# Mutating a minibinder against kinesin light chain

The target was kinesin light chain from Rotaria sp. Silwood2, possibly a single domain of it.

Target sequence: MFANCHMDIDRAMYDITSYDNALKHYEASLTIRKNELGECHSEVGISYSCIGAALCRQGEMHRSLENLHRTIKIQEQTLPSNNLELAETYNSLGLAYFTLNNLQQVANYFQKSLNIHLQILPEDHPAIRFAYNNLSRVLENDQRYEQVLLVHVKRR

Starting binder: MDFLFDDFDLEEMLDQFDDLRDFLEDLVDKNGDSYLDDLLDMFEDFQDDFEDYYDDVQSGDRPPDPEDVRFYRRQFERFANIMIALKKKQ

Modelled complex:
């Protein structure tokens, strides 16, 4: 079950309708968790994250973003500010906003992810290279922030 | 305890990256939006990074690390989810 999100393209295309069934299951689970644990609990955040992923695969990007925002709101209240799961949610938000061509939000969330990764991970970790490359690309396309990247990623 | 399910062959992951790149290239060819070109570039940079990681692990220059592999898989899944969503808009 650890690889239930790892699929080739043909499998991902066929599994779109199965995400409708998973979505109903996640929504039912969310309701139970909220009633038992309260709205600001890490397991409720996990439910929102799963719902967000399912909605994304269905093409419901705005609803996916709503659920990812609920995830991040809970995580910012329940996790340390340098927590890796928080950084991963920021990556999800950054890519989601990229599909909406909202470059300001893309830069905002990729920068937040990078700041966390730099505190925890070795400088040559793939998460840091990924965050740096994406932020650099967004800033180049925007052309308004030609010096901001060097300040936020550290010299070199 | 030897149970962390990193049972994926890294070589299989290479094939998955090639398949997703081909899928995205098809989206770019059928759609003239410039941000899709940027998304393809992002993915190709990510793919190149994974290929370098694979080579380093196979040559023994880098010990395999479950956290590295977890990052690559989670990030790959994010790209896949986004690309599937974008395909549905076409």
């Amino acid at each position: 079950m650890f690889a239930n999100c790892h699929m080739d393209i043909d499998r991902a295309m066929y599994d779109i309708t199965s995400y409708d069934n998973a979505l109903k299951h996640y929504e039912a689970s969310l309701t139970i968790r909220k009633n038992e644990l309260g709205e600001c609990h890490s397991e409720v955040g996990i439910s929102y994250s799963c719902i967000g992923a399912a909605l994304c695969r269905q093409g419901e990007m705005h609803r996916s973003l709503e659920n990812l925002h609920r995830t991040i709101k809970i995580q910012e209240q329940t996790l340390p500010s340098n927590n890796l799961e928080l950084a991963e949610t920021y990556n999800s938000l950054g890519l989601a906003y990229f599909t909406l061509n909202n470059l300001q939000q893309v830069a905002n969330y990729f920068q937040k992810s990078l700041n966390i990764h730099l505190q925890i991970l070795p400088e040559d970790h793939p998460a840091i290279r990924f965050a740096y490359n994406n932020l650099s690309r967004v800033l180049e396309n925007d052309q308004r922030y030609e010096q901001v990247l060097l300040v936020h990623v550290k010299r070199r | 305890m030897d149970f962390l399910f990193d049972d994926f062959d890294l070589e299989e992951m290479l094939d998955q990256f090639d398949d997703l790149r081909d899928f995205l290239e098809d989206l770019v060819d059928k759609n003239g939006d410039s941000y899709l070109d940027d998304l393809l570039d992002m993915f190709e940079d990510f793919q190149d990074d994974f290929e370098d990681y694979y080579d380093d692990v196979q040559s023994g220059d880098r010990p395999p690390d479950p956290e590295d592999v977890r990052f690559y898989r989670r990030q790959f899944e994010r790209f896949a989810n986004i690309m599937i969503a974008l395909k549905k808009k076409q």

Nothing was measured in the lab; every structure and outcome here is a computational prediction.

## 1. Gln75Tyr and Glu77Asp

After Gln75Tyr and Glu77Asp, predicted affinity fell sharply relative to the starting binder. In binder helix 3, Gln75 had rested against target Phe130, and Glu77 had hydrogen-bonded to target His6. The mutant could not be placed reliably, so its contacts offered no explanation.

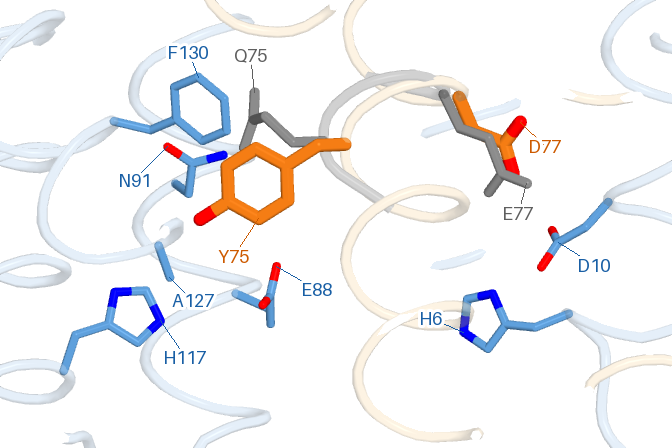
Gln75Tyr and Glu77Asp near target His6 and Phe130, with old side chains gray, new ones orange and target residues blue. The close-ups each come from a single predicted structure, whose polar contacts are dashed; the text goes by what most predictions agree on, which may be fewer bonds.

## 2. Asp45Ser and Asn81Lys

The effect of Asp45Ser and Asn81Lys on predicted binding was strongly detrimental. Serine in helix 2 lost the salt bridge from Asp45 to target Arg137. Lysine in helix 3 still touched target Arg57 but lost Asn81's hydrogen bond to it. Both mutations plausibly made poorer partners for these positively charged arginines.

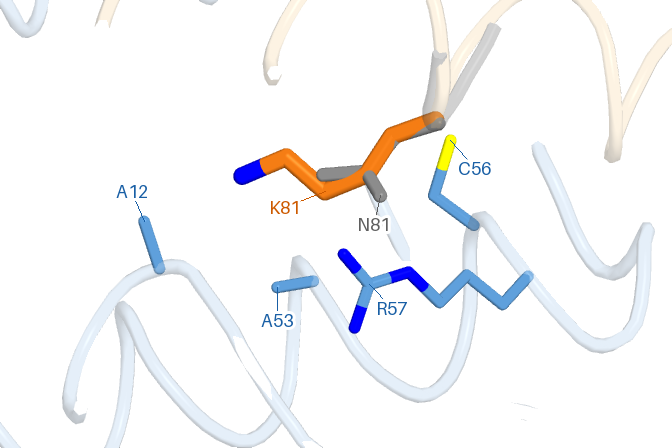
Asn81Lys beside target Cys56 and Arg57.

## 3. Phe23Arg and Asp68Phe

With the starting binder as baseline, Phe23Arg and Asp68Phe raised predicted affinity, and this mutant became the current lead. Arg23 in helix 1 kept the contact with target Met13. In helix 3, Phe68 traded a hydrogen bond to target His125 for broader packing across Asp124, His125 and Pro126, while binder Arg62 gained a salt bridge to Asp124. Covering this target loop and removing a negative charge near it may have helped, though neither mutation was tested alone.

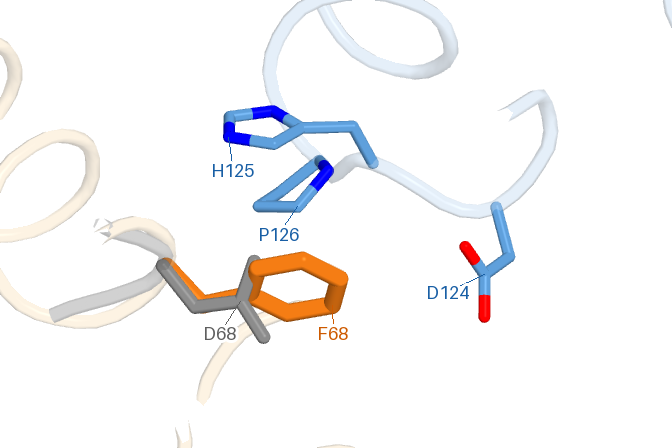
Asp68Phe at target Asp124, His125 and Pro126.

## 4. Gln16His and Arg74Thr

Following Gln16His and Arg74Thr, modelled affinity held roughly steady, and the current lead stayed. Gln16 in helix 1 had only grazed the target, whereas histidine touched target Ile9 and hydrogen-bonded to Asp10. Thr74 in helix 3 exchanged a salt bridge to target Glu85 for contact with His6. Gains and losses may have cancelled.

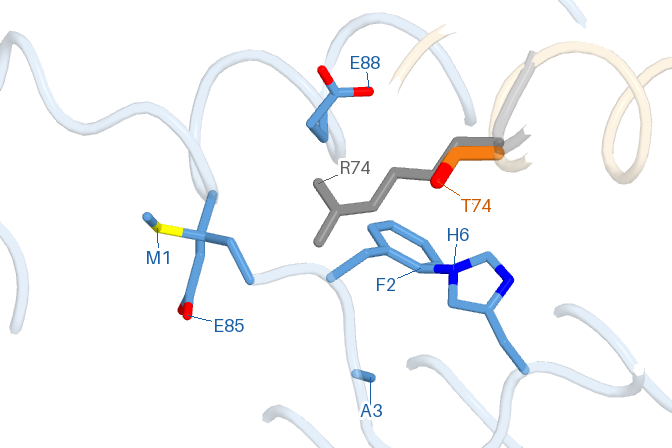
Arg74Thr near target His6, Glu85 and Glu88.

## 5. Glu77Tyr and Arg78Ser

The computed effect of Glu77Tyr and Arg78Ser was about neutral, so neither was kept. Tyr77 left target His6 and Met7 to lie against Asp10 and Met13. Its small neighbor Ser78 lost arginine's bonds to target Glu88 and Ser92. Binder Arg74 picked up a salt bridge to Glu88, perhaps compensating.

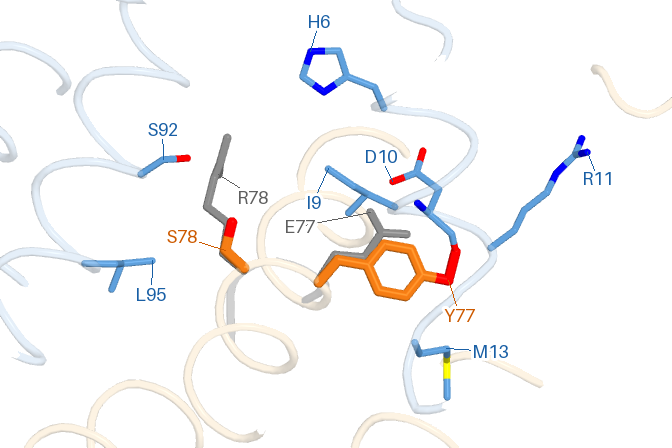
Glu77Tyr and Arg78Ser with target Asp10, Met13, Ser92 and Leu95.

## 6. Glu77Gln and Ala85Glu

Against the current lead, Glu77Gln and Ala85Glu lowered predicted affinity steeply. Gln77 lost the hydrogen bonds to target His6 and the Met7 backbone. Farther along helix 3, Ala85 had fitted against target Cys56, but glutamate met Gly59 and Met61 instead. A long, charged side chain may have suited that spot poorly.

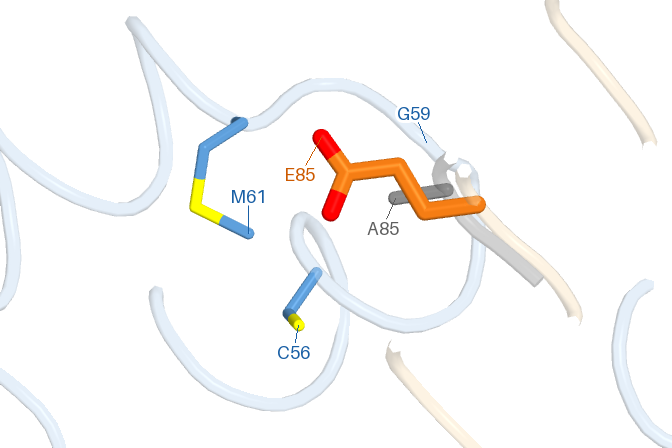
Ala85Glu near target Cys56, Gly59 and Met61.

## 7. Arg62Asn and Arg78Thr

After Arg62Asn and Arg78Thr, predicted affinity decreased from that of the current lead. Asn62, in a binder loop, lost the salt bridge to target Asp124. Thr78 touched target Leu95 but gave up the bonds to Glu88 and Ser92. The binder also shifted on the target, making the loss hard to assign.

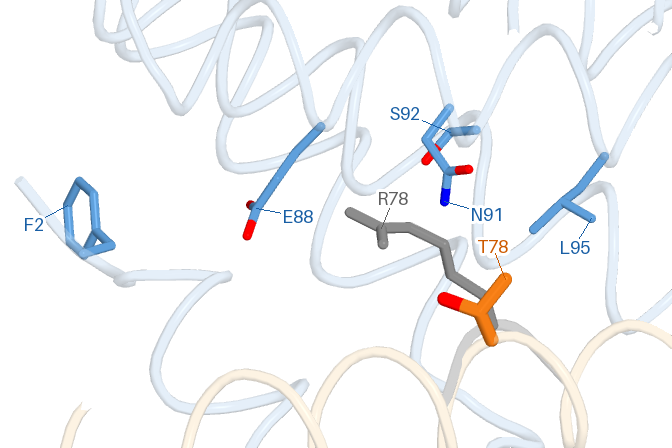
Arg78Thr among target Glu88, Ser92 and Leu95.

## 8. Arg78Glu and Lys89Gln

The effect of Arg78Glu and Lys89Gln on predicted binding was favorable, and the mutant became the current lead. Glu78 lost the salt bridge to target Glu88 but, unlike serine or threonine, kept a hydrogen bond to Ser92 while packing against Leu95. Binder Gln75 gained a hydrogen bond to target Asn91. Position 89, late in helix 3, only brushed the target before and after. Reaching Ser92 may have mattered more than pairing charges, though Arg78Glu was not isolated.

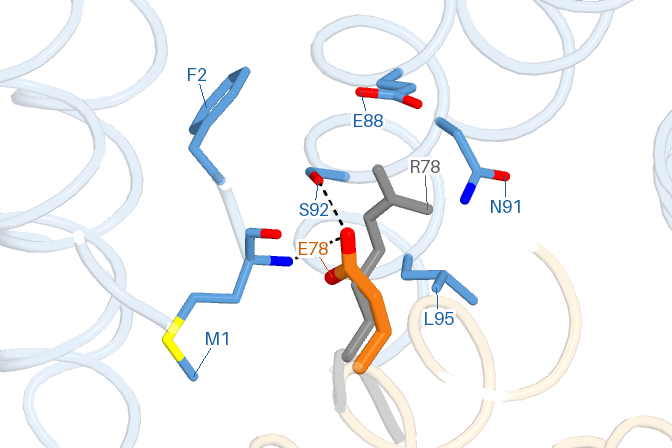
Arg78Glu with target Glu88, Asn91, Ser92 and Leu95.

## 9. Asp19Glu and Arg62Lys

Relative to the current lead, Asp19Glu and Arg62Lys left modelled affinity near baseline and were not retained. Position 19 in helix 1 made no persistent contact in either form. Lys62 lost the salt bridge to target Asp124, suggesting that this bridge was dispensable and did not alone explain mutant 7.

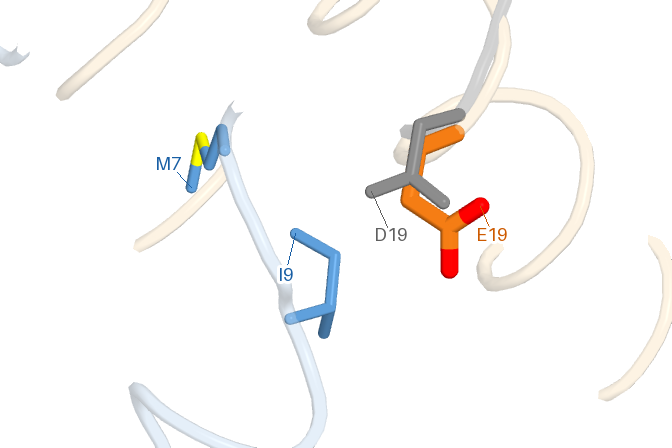
Asp19Glu with target Met7 and Ile9.

## 10. Gln16Lys and Glu77Ile

Following Gln16Lys and Glu77Ile, predicted affinity increased, making this mutant the current lead. Where Gln16 had made no lasting contact, lysine formed a salt bridge to target Asp10 and touched Met13. Ile77 replaced a hydrogen bond to target His6 with packing against Phe2, Met7, Ile9 and Ala12, and binder Asp7 also engaged Ile9. Isoleucine plausibly suited this nonpolar patch, but the credit could not be divided.

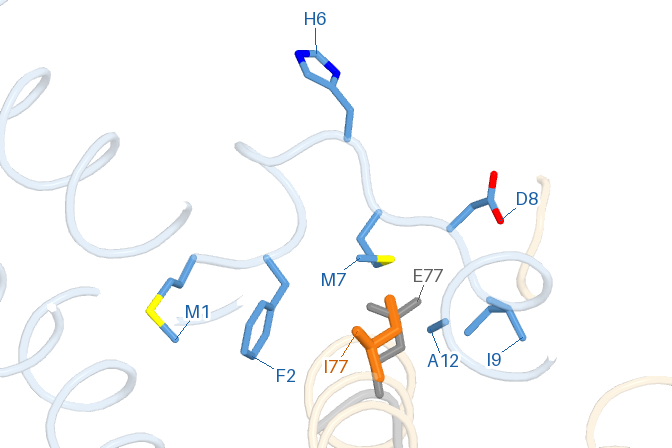
Glu77Ile among target Phe2, Met7, Ile9 and Ala12.

## 11. Phe5Ile and Phe79Pro

The predicted effect of Phe5Ile and Phe79Pro was severely detrimental, and no dependable complex emerged. Binder Phe5, in a loop, had lacked stable target contact, while Phe79 had packed against target Phe130. Proline was the likelier cause, since it removed an aromatic ring and tends to disrupt helices such as helix 3.

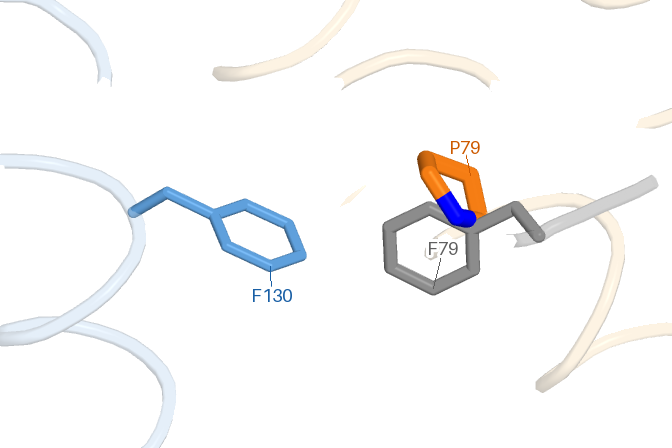
Phe79Pro beside target Phe130.

## 12. Phe46Arg and Phe71Met

With the current lead as baseline, Phe46Arg and Phe71Met greatly lowered predicted affinity, leaving the binder's placement uncertain. Phe46 in helix 2 and Phe71 in helix 3 had both contacted target Phe130, and Phe71 had also covered His125, Pro126 and Ala127. Swapping these rings for a charged chain and a flexible one probably weakened the hydrophobic cluster.

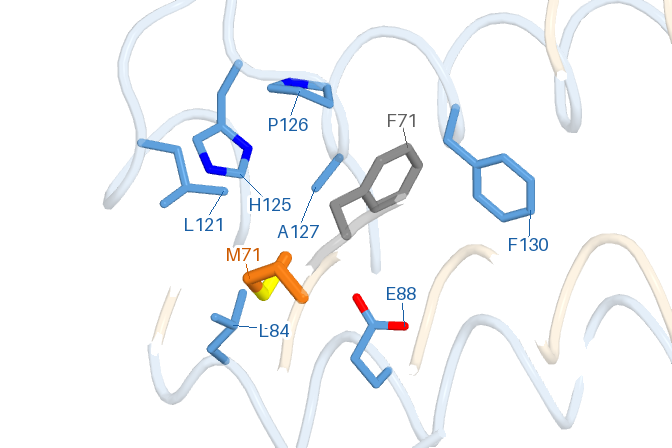
Phe71Met near target His125, Pro126, Ala127 and Phe130.

## 13. Gln75Ile and Ile84Met

After Gln75Ile and Ile84Met, computed affinity dropped far below that of the current lead. Ile75 still touched target Phe130 but could not hydrogen-bond to Asn91. Met84 in helix 3 kept contact with target Arg57 but lost Ile16. Binder Asp7 also let go of target Ile9. Any of these losses could have contributed.

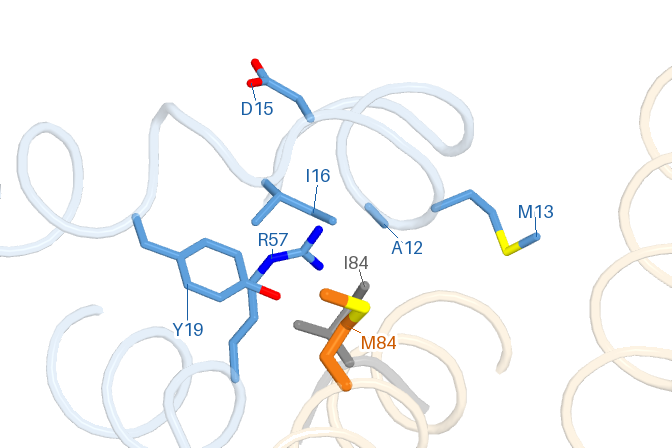
Ile84Met near target Ile16 and Arg57.

## 14. Asp38Gln and Arg74Ile

The effect of Asp38Gln and Arg74Ile on modelled binding was roughly neutral, and the current lead stood. Gln38 in helix 2 preserved the packing against target Phe98 and Arg137 and the hydrogen bond to Asn141. Ile74 lost a salt bridge to target Glu88, suggesting, as in mutant 4, that Arg74 was replaceable.

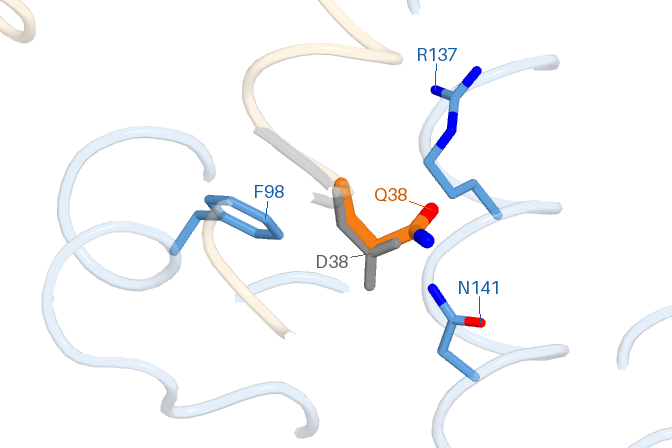
Asp38Gln with target Phe98, Arg137 and Asn141.

## 15. Phe71Glu and Gln75Thr

Compared with the current lead, Phe71Glu and Gln75Thr cut predicted affinity drastically, and no trustworthy binding position was found. Glutamate put a charge where a ring had met target Pro126, Ala127 and Phe130. Threonine was probably too short to reproduce Gln75's hydrogen bond to target Asn91.

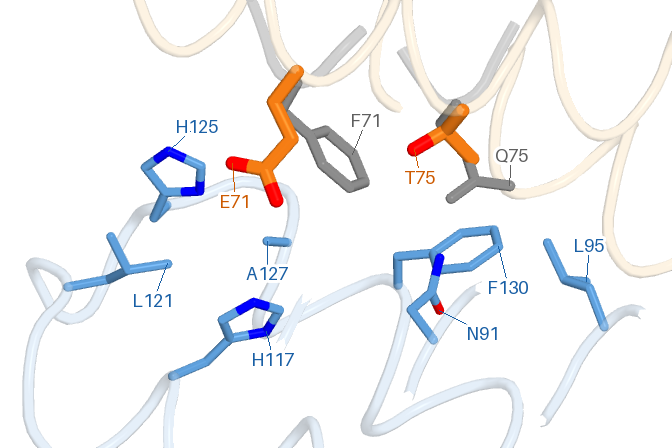
Phe71Glu and Gln75Thr, overlaid on the current lead's pose, near target Asn91, Ala127 and Phe130.

## The final design

Mutant 10 was the best overall, carrying Gln16Lys, Phe23Arg, Asp68Phe, Glu77Ile, Arg78Glu and Lys89Gln. It was predicted to bind far better than the starting binder, with a confidently modelled interface.

Final sequence: MDFLFDDFDLEEMLDKFDDLRDRLEDLVDKNGDSYLDDLLDMFEDFQDDFEDYYDDVQSGDRPPDPEFVRFYRRQFIEFANIMIALKKQQ

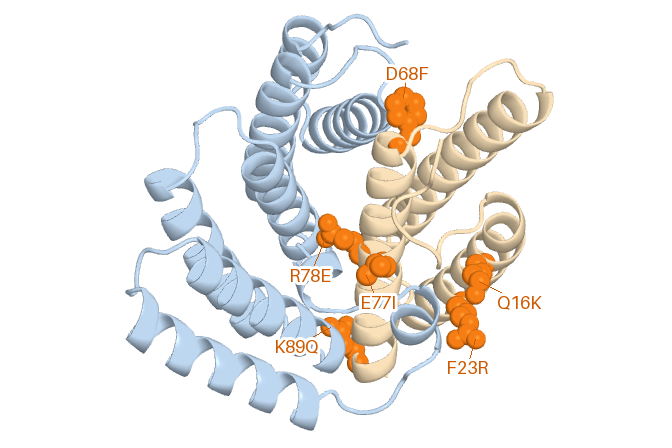
The final complex, with the target pale blue, the binder pale orange and the changed side chains as orange spheres.

## What this target wants

The predictions favored phenylalanines at binder positions 46, 71 and 79 around target Phe130, with Gln75 alongside reaching Asn91. Every mutant altering one of these fared far worse, although mutations always came in pairs.

The improved designs placed an aromatic ring at binder position 68 over target Asp124 to Pro126, a branched hydrophobe at 77 against the Phe2 and Ile9 patch, glutamate at 78 reaching Ser92, and lysine at 16 facing Asp10. Arg23 and Gln89 accompanied these gains, with unclear contributions. The predictions also favored keeping binder Asp45 and Asn81 opposite target Arg137 and Arg57, Ile84 against Ile16, and a small Ala85 against Cys56. Binder positions 19, 38, 62 and 74 tolerated some substitution.

The changes to avoid, by these predictions, were charges in the Phe130 cluster, proline within helix 3, lysine facing target Arg57, and a long, charged side chain at binder position 85.